# Mutating an antibody against a RelE/ParE family toxin

How can one binder accommodate both flexible, charged side chains and exposed hydrophobic ones? This site on a Streptomyces type II toxin-antitoxin system RelE/ParE family toxin poses that problem, with an arginine-rich helical region beside strands that mix nonpolar and charged residues.

Target sequence: MAYRIAYASQAETARRRLPAPRRSALDKAMKSTIGTNPYGHGSVEAKPGERDYREATVPSADAIVVYYISAPDVLTITAVKLITF

Starting antibody Fv: VH: EVQLVQSGAEVKKPGESLKISCKGSGYTFTDHSIGWVRQMPGKGLEWMGDIILEDSFTTYSEKFKVQVTISADKSISTAYLQWSSLKASDTAMYYCARGMYDEKGSYLFIYEYWGQGTLVTVSS VL: DIVMTQTPLSLSVTPGQPASISCRSSQSLYNKYYNGFLHWYLQKPGQSPQLLIYKVSNRASGVPDRFSGSGSGTDFTLKISRVEAEDVGVYYCSQEFDVPLTFGQGTKVEIK

Computed backbone of the complex, before any changes:
């Protein structure tokens, strides 16, 4: 099952401040990890009790992402916060 | 030597437009970002937003997003802060500052070099 | 917006004595792998701000080693091991964790 990745304004702002190669690496990593299994890949609940509001480290992009998972029939992950190092 | 030289002090009336400038020298202007910081009289620092000069991508504090425009003219190594209609509450010192560019090529919100400031006074 | 709270707001120090400034954020600036989103600026009287400490503990170019920064999560500290006359001014912490960037309200350091 493959999820579509969308970026909210803060996450898109941070993404745009990356150099193009690093931005491409982030996009690829998001699709191949969180996009295939948004509950896996070492992700945790970003807020206790909110299963579909998650935080994950994306090591290949030196980034942490906070995201929402949509209802099952929408198949969309919305990144709302992106922290890069 | 890296320098940011800002335009001179301004005295304006409410409703007037204003564009203040920040000219960078001593470095490759398009390799960095320029941020704008407001300091109201007797108050602390407020980040207004910044611009990545390579592609003119702007990021605004939501507080200032509808009130000001941040822009640049790369051909003369100059960034701008602009109001279409000034208010008395815009009376403040305005600083430009150059952002760090880290070893991974990311534009950081860490400001190494600062302009001398432009005092804007808006009164009737 | 992340609120940055500095204590004390004013500090009067005898020359040669240490000083310590606390900065607390309304939310954690920490992630599992990185704690470098807190910076310090100094604004000397009549001058523009200058970068003092970046990424919690790194001194900016030309900053004496009597200045040190530490902390993580929500609690950060700037220390001046021996205050000198040239250290007077207003110290601001700032966070880079989230947009908009926010500053603490400032700590005015004076000589007794």
């Amino acid at each position: 099952m493959a999820y579509r990745i969308a970026y909210a304004s803060q996450a898109e702002t941070a993404r745009r401040r990356l150099p193009a190669p690093r931005r491409s690496a982030l996009d690829k990593a998001m699709k191949s990890t969180i996009g295939t299994n948004p509950y896996g890949h070492g992700s945790v609940e970003a807020k206790p009790g909110e299963r579909d509001y998650r935080e994950a480290t994306v090591p290949s992009a030196d980034a942490i992402v906070v995201y929402y998972i949509s209802a099952p029939d929408v198949l969309t992950i919305t990144a709302v916060k992106l922290i890069t190092f | 030597e890296v320098q940011l030289v800002q335009s001179g002090a301004e005295v304006k009336k409410p409703g007037e437009s204003l564009k203040i400038s920040c000219k960078g020298s001593g470095y490759t202007f398009t390799d960095h970002s320029i941020g704008w910081v407001r300091q109201m009289p007797g108050k602390g620092l407020e980040w207004m937003g910044d611009i990545i000069l390579e592609d003119s991508f702007t990021t605004y504090s939501e507080k200032f997003k509808v009130q000001v425009t941040i822009s640049a003219d790369k051909s003369i190594s100059t960034a701008y802060l602009q109001w279409s209609s000034l208010k008395a509450s815009d009376t403040a010192m305005y600083y430009c500052a150059r952002g760090m560019y880290d070893e991974k090529g990311s534009y950081l919100f860490i400001y190494e070099y600062w302009g001398q400031g432009t005092l804007v006074t808006v009164s009737s | 917006d992340i609120v940055m709270t500095q204590t004390p707001l004013s500090l009067s120090v005898t020359p040669g004595q240490p000083a310590s400034i606390s900065c607390r954020s309304s939310q954690s600036l920490y992630n599992k792998y990185y704690n470098g989103f807190l910076h310090w600026y100094l604004q000397k009287p009549g001058q523009s701000p200058q970068l003092l400490i970046y990424k919690v503990s790194n001194r900016a170019s030309g900053v004496p080693d009597r200045f040190s920064g530490s902390g993580s999560g929500t609690d950060f500290t700037l220390k001046i091991s021996r205050v000198e006359a040239e250290d007077v001014g207003v110290y601001y912490c700032s966070q880079e964790f989230d947009v908009p960037l926010t500053f603490g309200q400032g700590t005015k350091v004076e000589i007794k």

Numbering is sequential along each chain. Binder residues carry VH or VL, and unprefixed residues belong to the target. Initially, VH meets T13, R16, R17, R22, D62 and F85, while VL covers I64, K81, I83 and F85.

Every structure here, and every gain, loss or neutral effect, is a computational estimate rather than a measurement. Each variant is made from and compared with the template, the best design so far, which only a favorable variant replaces.

## VH I52->F

Problem: What happens when this CDR-H2 isoleucine becomes aromatic?

Solution: VH I52->F is computed to be unfavorable. Isoleucine rests against R17, whereas the variant has no reliable binding pose. The ring may be too bulky here.

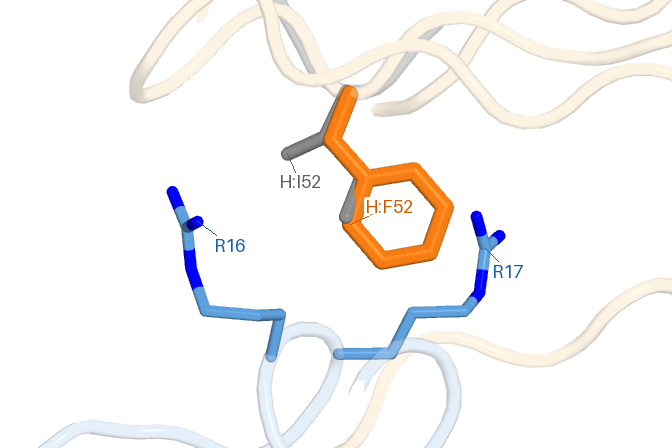
VH I52->F near R16 and R17, overlaid on the template's pose, with the old side chain gray, the new one orange and target residues blue. Dashes in these pictures mark polar contacts in a single prediction; the text follows the consensus of the predictions, so the two can differ.

## VH I52->N

Problem: How does a polar amide fare at the same position?

Solution: Asparagine is also computed to be unfavorable, and its pose is uncertain. Together, the two mutations suggest that packing beside R17 needs both aliphatic character and a suitable shape.

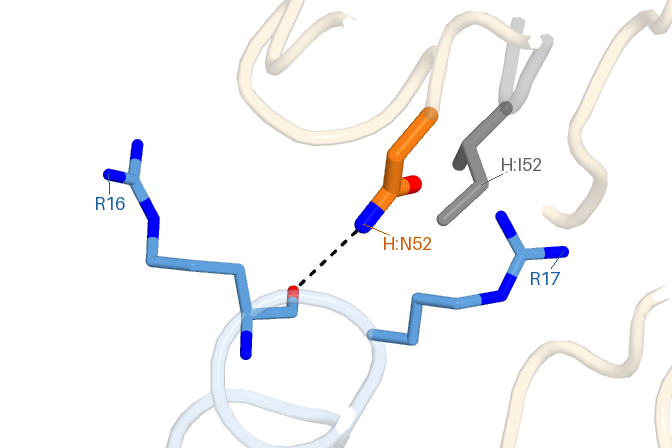
VH I52->N beside R16 and R17.

## VH F109->V

Problem: What follows from trading this CDR-H3 ring for valine?

Solution: The trade is computed to be unfavorable. Phenylalanine lies against R17, and the variant cannot be placed confidently. Valine may be too short to cover the arginine.

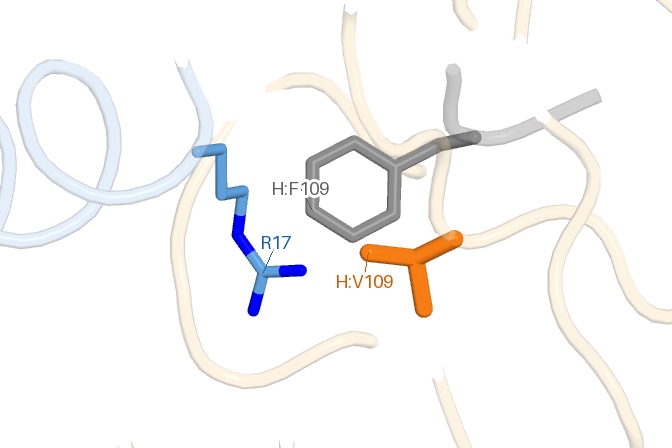
VH F109->V beside R17.

## VH S33->Q/D50->V/F109->E

Problem: What is the effect of mutating all three VH loops around R17?

Solution: The combination is computed to be unfavorable. In the template, VH S33 grazes R17, VH D50 forms a salt bridge with it and VH F109 packs against it. No dependable pose emerges, so the new glutamate apparently cannot compensate, though no single mutation can be blamed.

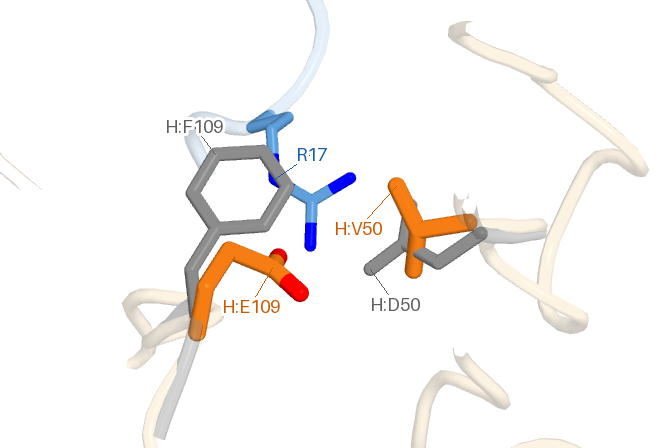
VH D50->V/F109->E around R17, overlaid on the template's pose.

## VH D55->Y

Problem: How does tyrosine compare with this CDR-H2 aspartate?

Solution: Tyrosine is computed to be unfavorable. It removes the charge that pairs with R16, which plausibly explains why the pose becomes uncertain.

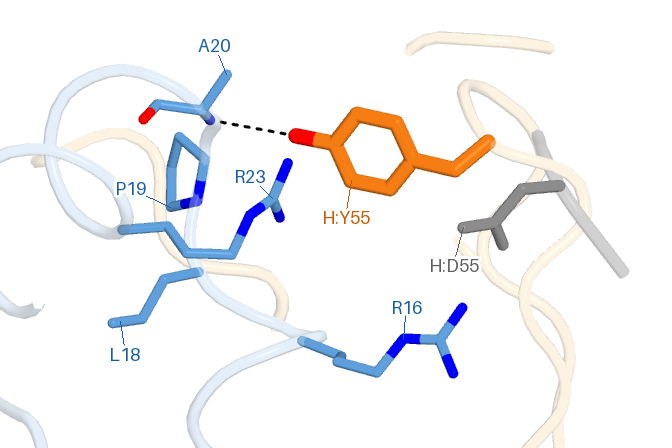
VH D55->Y with R16, L18, P19, A20 and R23.

## VL Y34->F/F97->Y

Problem: What if CDR-L1 gives up a hydroxyl and CDR-L3 acquires one?

Solution: The pair is computed to be neutral, so the template stays. VL 34 loses steady contact with F85, while either ring at VL 97 lies against K81 and I83. The individual effects could be small or could cancel.

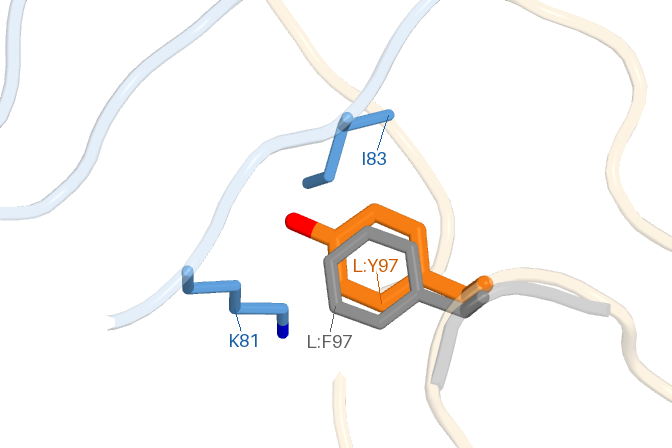
VL F97->Y beside K81 and I83.

## VH F57->H/G105->F/F109->D

Problem: What happens when two phenylalanines turn polar and a glycine becomes phenylalanine?

Solution: This variant is computed to be unfavorable. Beforehand, VH F57 contacts T13 and R16, VH G105 brushes P19, and VH F109 covers R17. Afterward there is no trustworthy pose. Lost packing and a more constrained CDR-H3 are both possible causes.

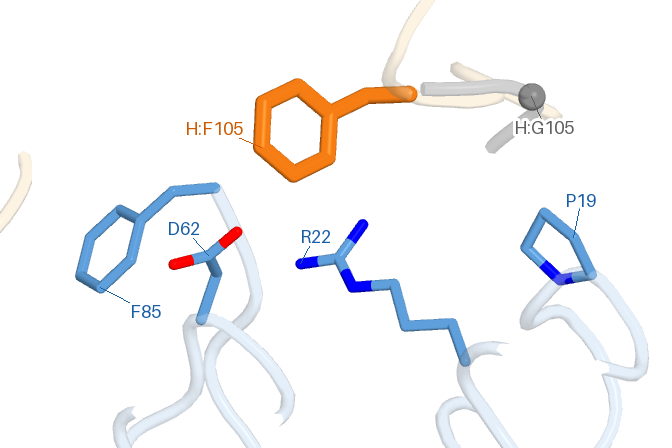
VH G105->F with P19, R22, D62 and F85.

## VH F109->Y

Problem: What does adding a hydroxyl to this ring do?

Solution: The addition is computed to be unfavorable. Although a ring remains available for R17, the pose is uncertain. Aromaticity alone seems insufficient, perhaps because the hydroxyl lacks room or a partner.

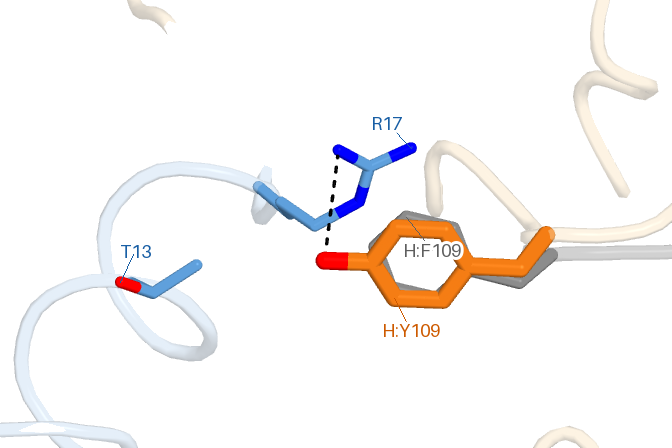
VH F109->Y beside T13 and R17.

## VH S106->T

Problem: How does an extra methyl group in CDR-H3 affect the design?

Solution: VH S106->T is computed to be favorable and enters the template. Serine's hydrogen bond to R22 gives way to light contacts with R17, L18, P19 and R22. Elsewhere, the VH L108 backbone gains a hydrogen bond to R17, and VL Y33 meets F85. Branched threonine may help by shaping the loop.

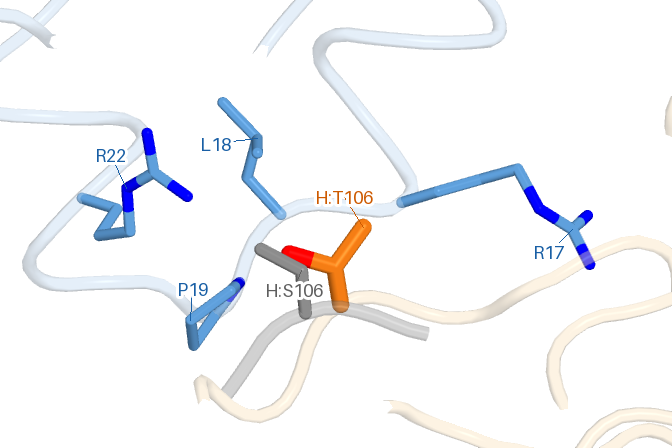
VH S106->T with R17, L18, P19 and R22.

## VL N31->I

Problem: What if this CDR-L1 amide becomes a hydrocarbon?

Solution: Isoleucine is computed to be favorable and is kept. Where asparagine contacts I83, it reaches E55, I64 and I83, probably matching the two target isoleucines better. VL K32 gains packing with E55 and I64, and VL Y34 with I64, while VL Y33 leaves I64 and F85.

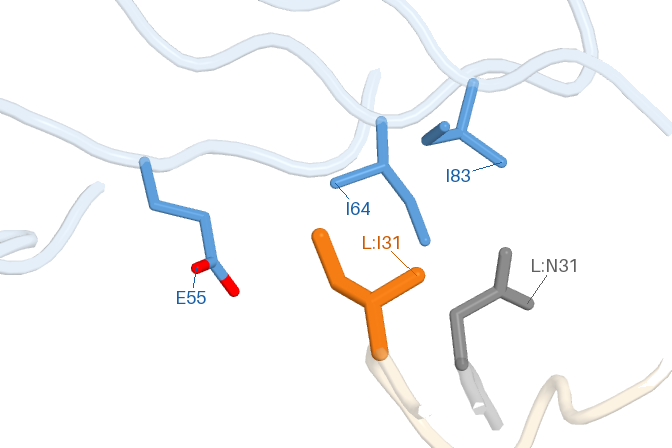
VL N31->I with E55, I64 and I83.

## VH F109->D/VL F97->Y

Problem: How do an acid in CDR-H3 and a tyrosine in CDR-L3 fare together?

Solution: They are computed to be strongly unfavorable. The template's VH F109 contacts T13 and R17, while VL F97 meets K81 through packing and a backbone hydrogen bond. The variant has no reliable pose. Earlier results make VH F109->D the likelier cause, but it is not isolated here.

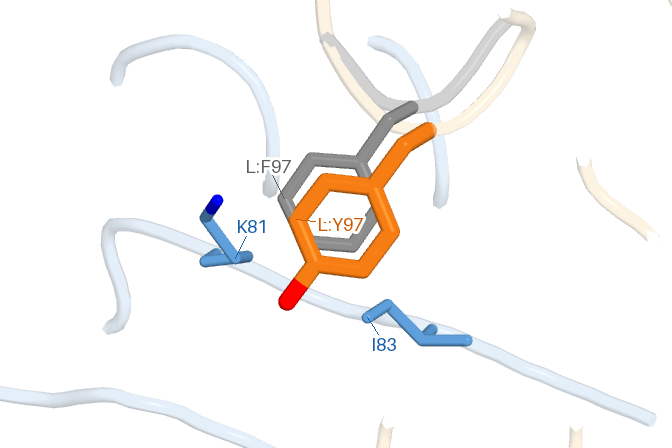
VL F97->Y near K81 and I83.

## VH Y107->D

Problem: What comes of placing aspartate at this CDR-H3 position beside R17?

Solution: The mutation is computed to be unfavorable. Tyrosine packs against R17 and makes backbone hydrogen bonds to it, whereas aspartate holds no steady contact. The interface shifts: VH D55 pairs with R23, VH F57 and VH T59 reach R17, and some packing with T13 and F85 disappears. Opposite charge apparently cannot replace the ring's fit.

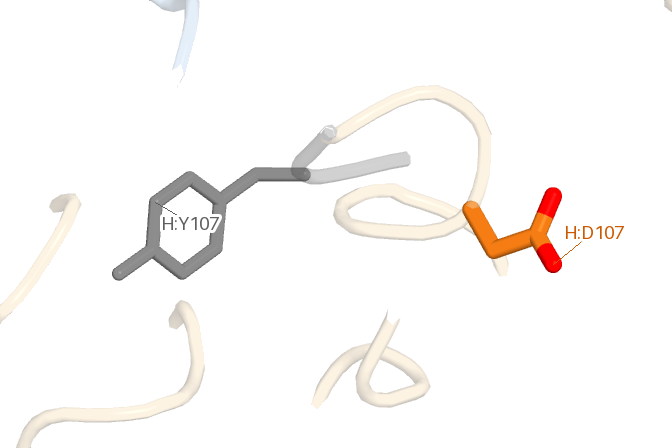
VH Y107->D, with the old binder overlaid on the new pose and no target residue close enough to draw.

## VH T59->I

Problem: How does a nonpolar replacement for this CDR-H2 threonine perform?

Solution: VH T59->I is computed to be unfavorable. Both residues contact T13, so local packing does not explain it. R17 exchanges its bonds to VH D50 and the VH L108 backbone for a VL E96 salt bridge and VH T106 packing, and VL Y34 leaves I64. That rearrangement may be the cost.

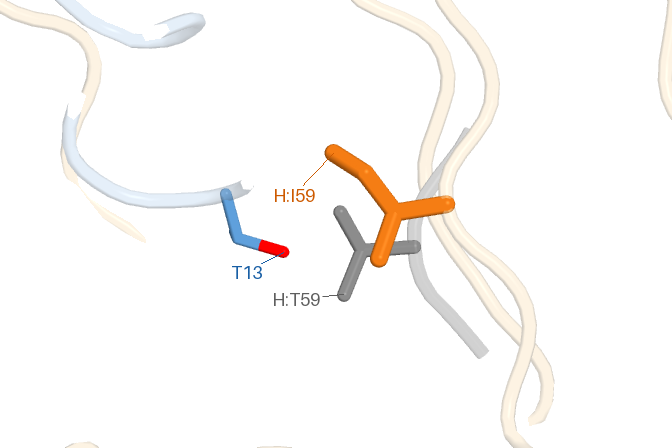
VH T59->I beside T13.

## VH K104->Y/G105->S

Problem: What if neighboring CDR-H3 residues both acquire hydroxyl-bearing side chains?

Solution: The result is computed to be strongly unfavorable. Lysine, although near the positive R22, forms a salt bridge with D62, packs against F85 and hydrogen-bonds to its backbone. Tyrosine packs and hydrogen-bonds with D62 but loses F85. Both new residues bond to R22 through their backbones, while the VH L108 bond to R17 disappears. Losing lysine's interactions may outweigh the gains, though serine could also contribute.

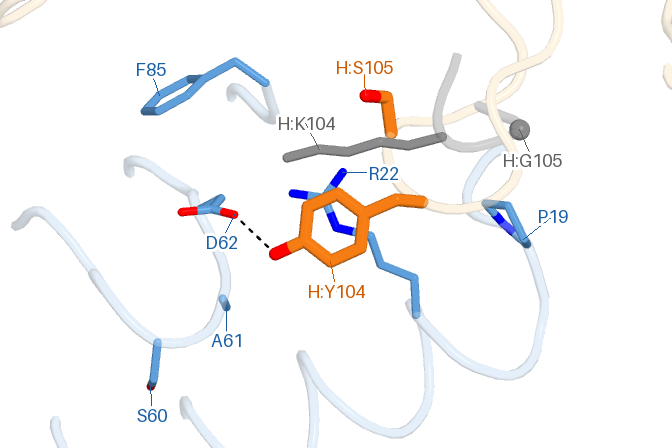
VH K104->Y/G105->S with P19, R22, S60, A61, D62 and F85.

## VH I52->D/F57->T/K104->R

Problem: What does a more polar CDR-H2 do alongside an arginine in CDR-H3?

Solution: This set is computed to be strongly unfavorable. VH D52 pairs with R16 instead of packing against R17, and VH T57 holds R16 but not T13. VH R104 keeps the D62 salt bridge, yet loses F85 and presses against the like-charged R22. R17 loses bonds to VH D50 and VH Y107 while pairing with VL E96. The damage may have several sources.

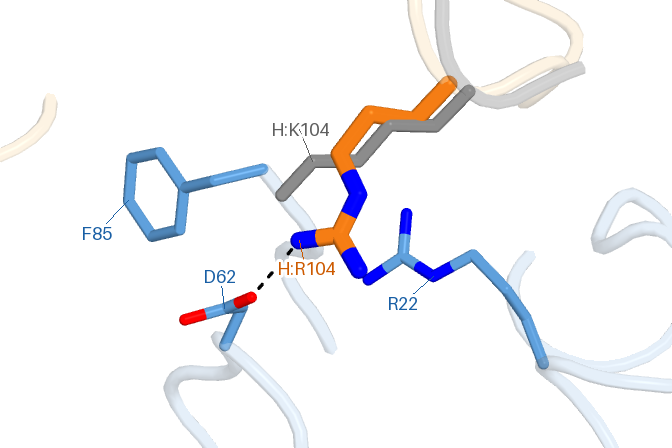
VH K104->R with R22, D62 and F85.

## VL Y33->F/F37->L

Problem: What happens when CDR-L1 sheds a hydroxyl and swaps a ring for leucine?

Solution: The pair is computed to be favorable and is carried forward. VL Y33 has no steady contact, but VL F33 settles against I64 and F85. VL L37 preserves packing with I83, VL Y34 moves from I64 to I83, and VL K32 loses a salt bridge with E55. Better hydrophobic coverage is a plausible reason, with neither mutation tested alone.

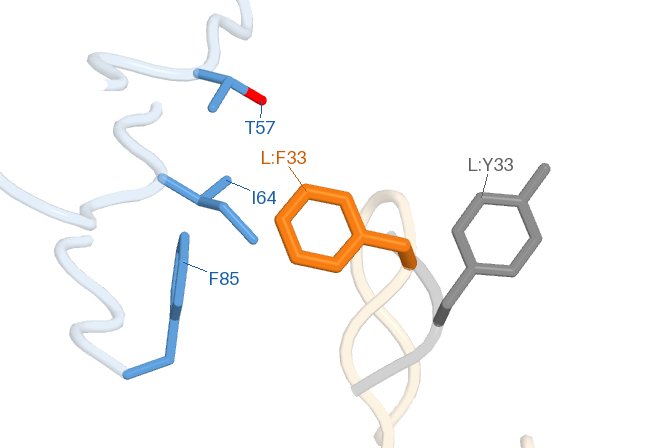
VL Y33->F with T57, I64 and F85.

## VH E112->D/VL Y30->K/VL V99->L

Problem: How do a shorter CDR-H3 acid, a CDR-L1 lysine and a longer CDR-L3 side chain combine?

Solution: Together they are computed to be favorable, and all are kept. VL L99 retains valine's packing with T13 and adds a backbone hydrogen bond to Q10, while VL I31 picks up contact with E55. VH 112 and VL 30 have no steady target contact before or after, but indirect contributions remain possible.

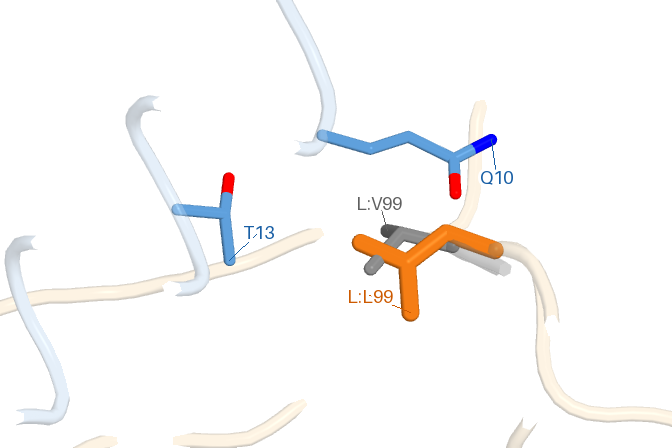
VL V99->L beside Q10 and T13.

## What this target wants from a binder

The best design carries VH S106->T/E112->D and VL Y30->K/N31->I/Y33->F/F37->L/V99->L. It is computed to be far more favorable than the start, with a confidently predicted interface.

Final sequence: VH: EVQLVQSGAEVKKPGESLKISCKGSGYTFTDHSIGWVRQMPGKGLEWMGDIILEDSFTTYSEKFKVQVTISADKSISTAYLQWSSLKASDTAMYYCARGMYDEKGTYLFIYDYWGQGTLVTVSS VL: DIVMTQTPLSLSVTPGQPASISCRSSQSLKIKFYNGLLHWYLQKPGQSPQLLIYKVSNRASGVPDRFSGSGSGTDFTLKISRVEAEDVGVYYCSQEFDLPLTFGQGTKVEIK

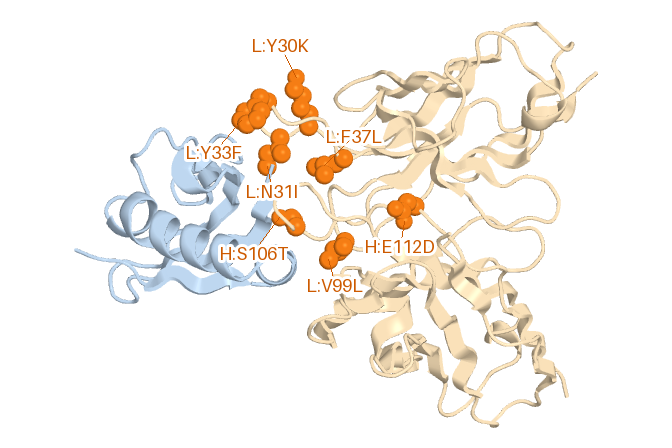
The final complex, with the target pale blue, the binder pale orange and side chains that differ from the start as orange spheres.

The predictions favor surrounding R17 with an acid at VH D50, close packing from VH I52, VH Y107 and VH F109, and CDR-H3 backbone hydrogen bonds. Nearby, they favor VH D55 and VH F57 against R16, threonines at VH 59 and VH 106, and a lysine at VH 104 that links D62 with the F85 backbone.

Across I64, I83 and F85, they favor a largely hydrophobic CDR-L1 built from VL I31, VL F33, VL Y34 and VL L37. In CDR-L3, the VL F97 ring and VL D98 acid meet K81, while aliphatic VL L99 covers T13.

The predictions argue against replacing the rings around R17 with acids, shrinking or hydroxylating VH F109, making VH I52 aromatic or polar, or giving up the VH salt bridges. Preferences drawn from combined mutations remain less certain than those tested singly.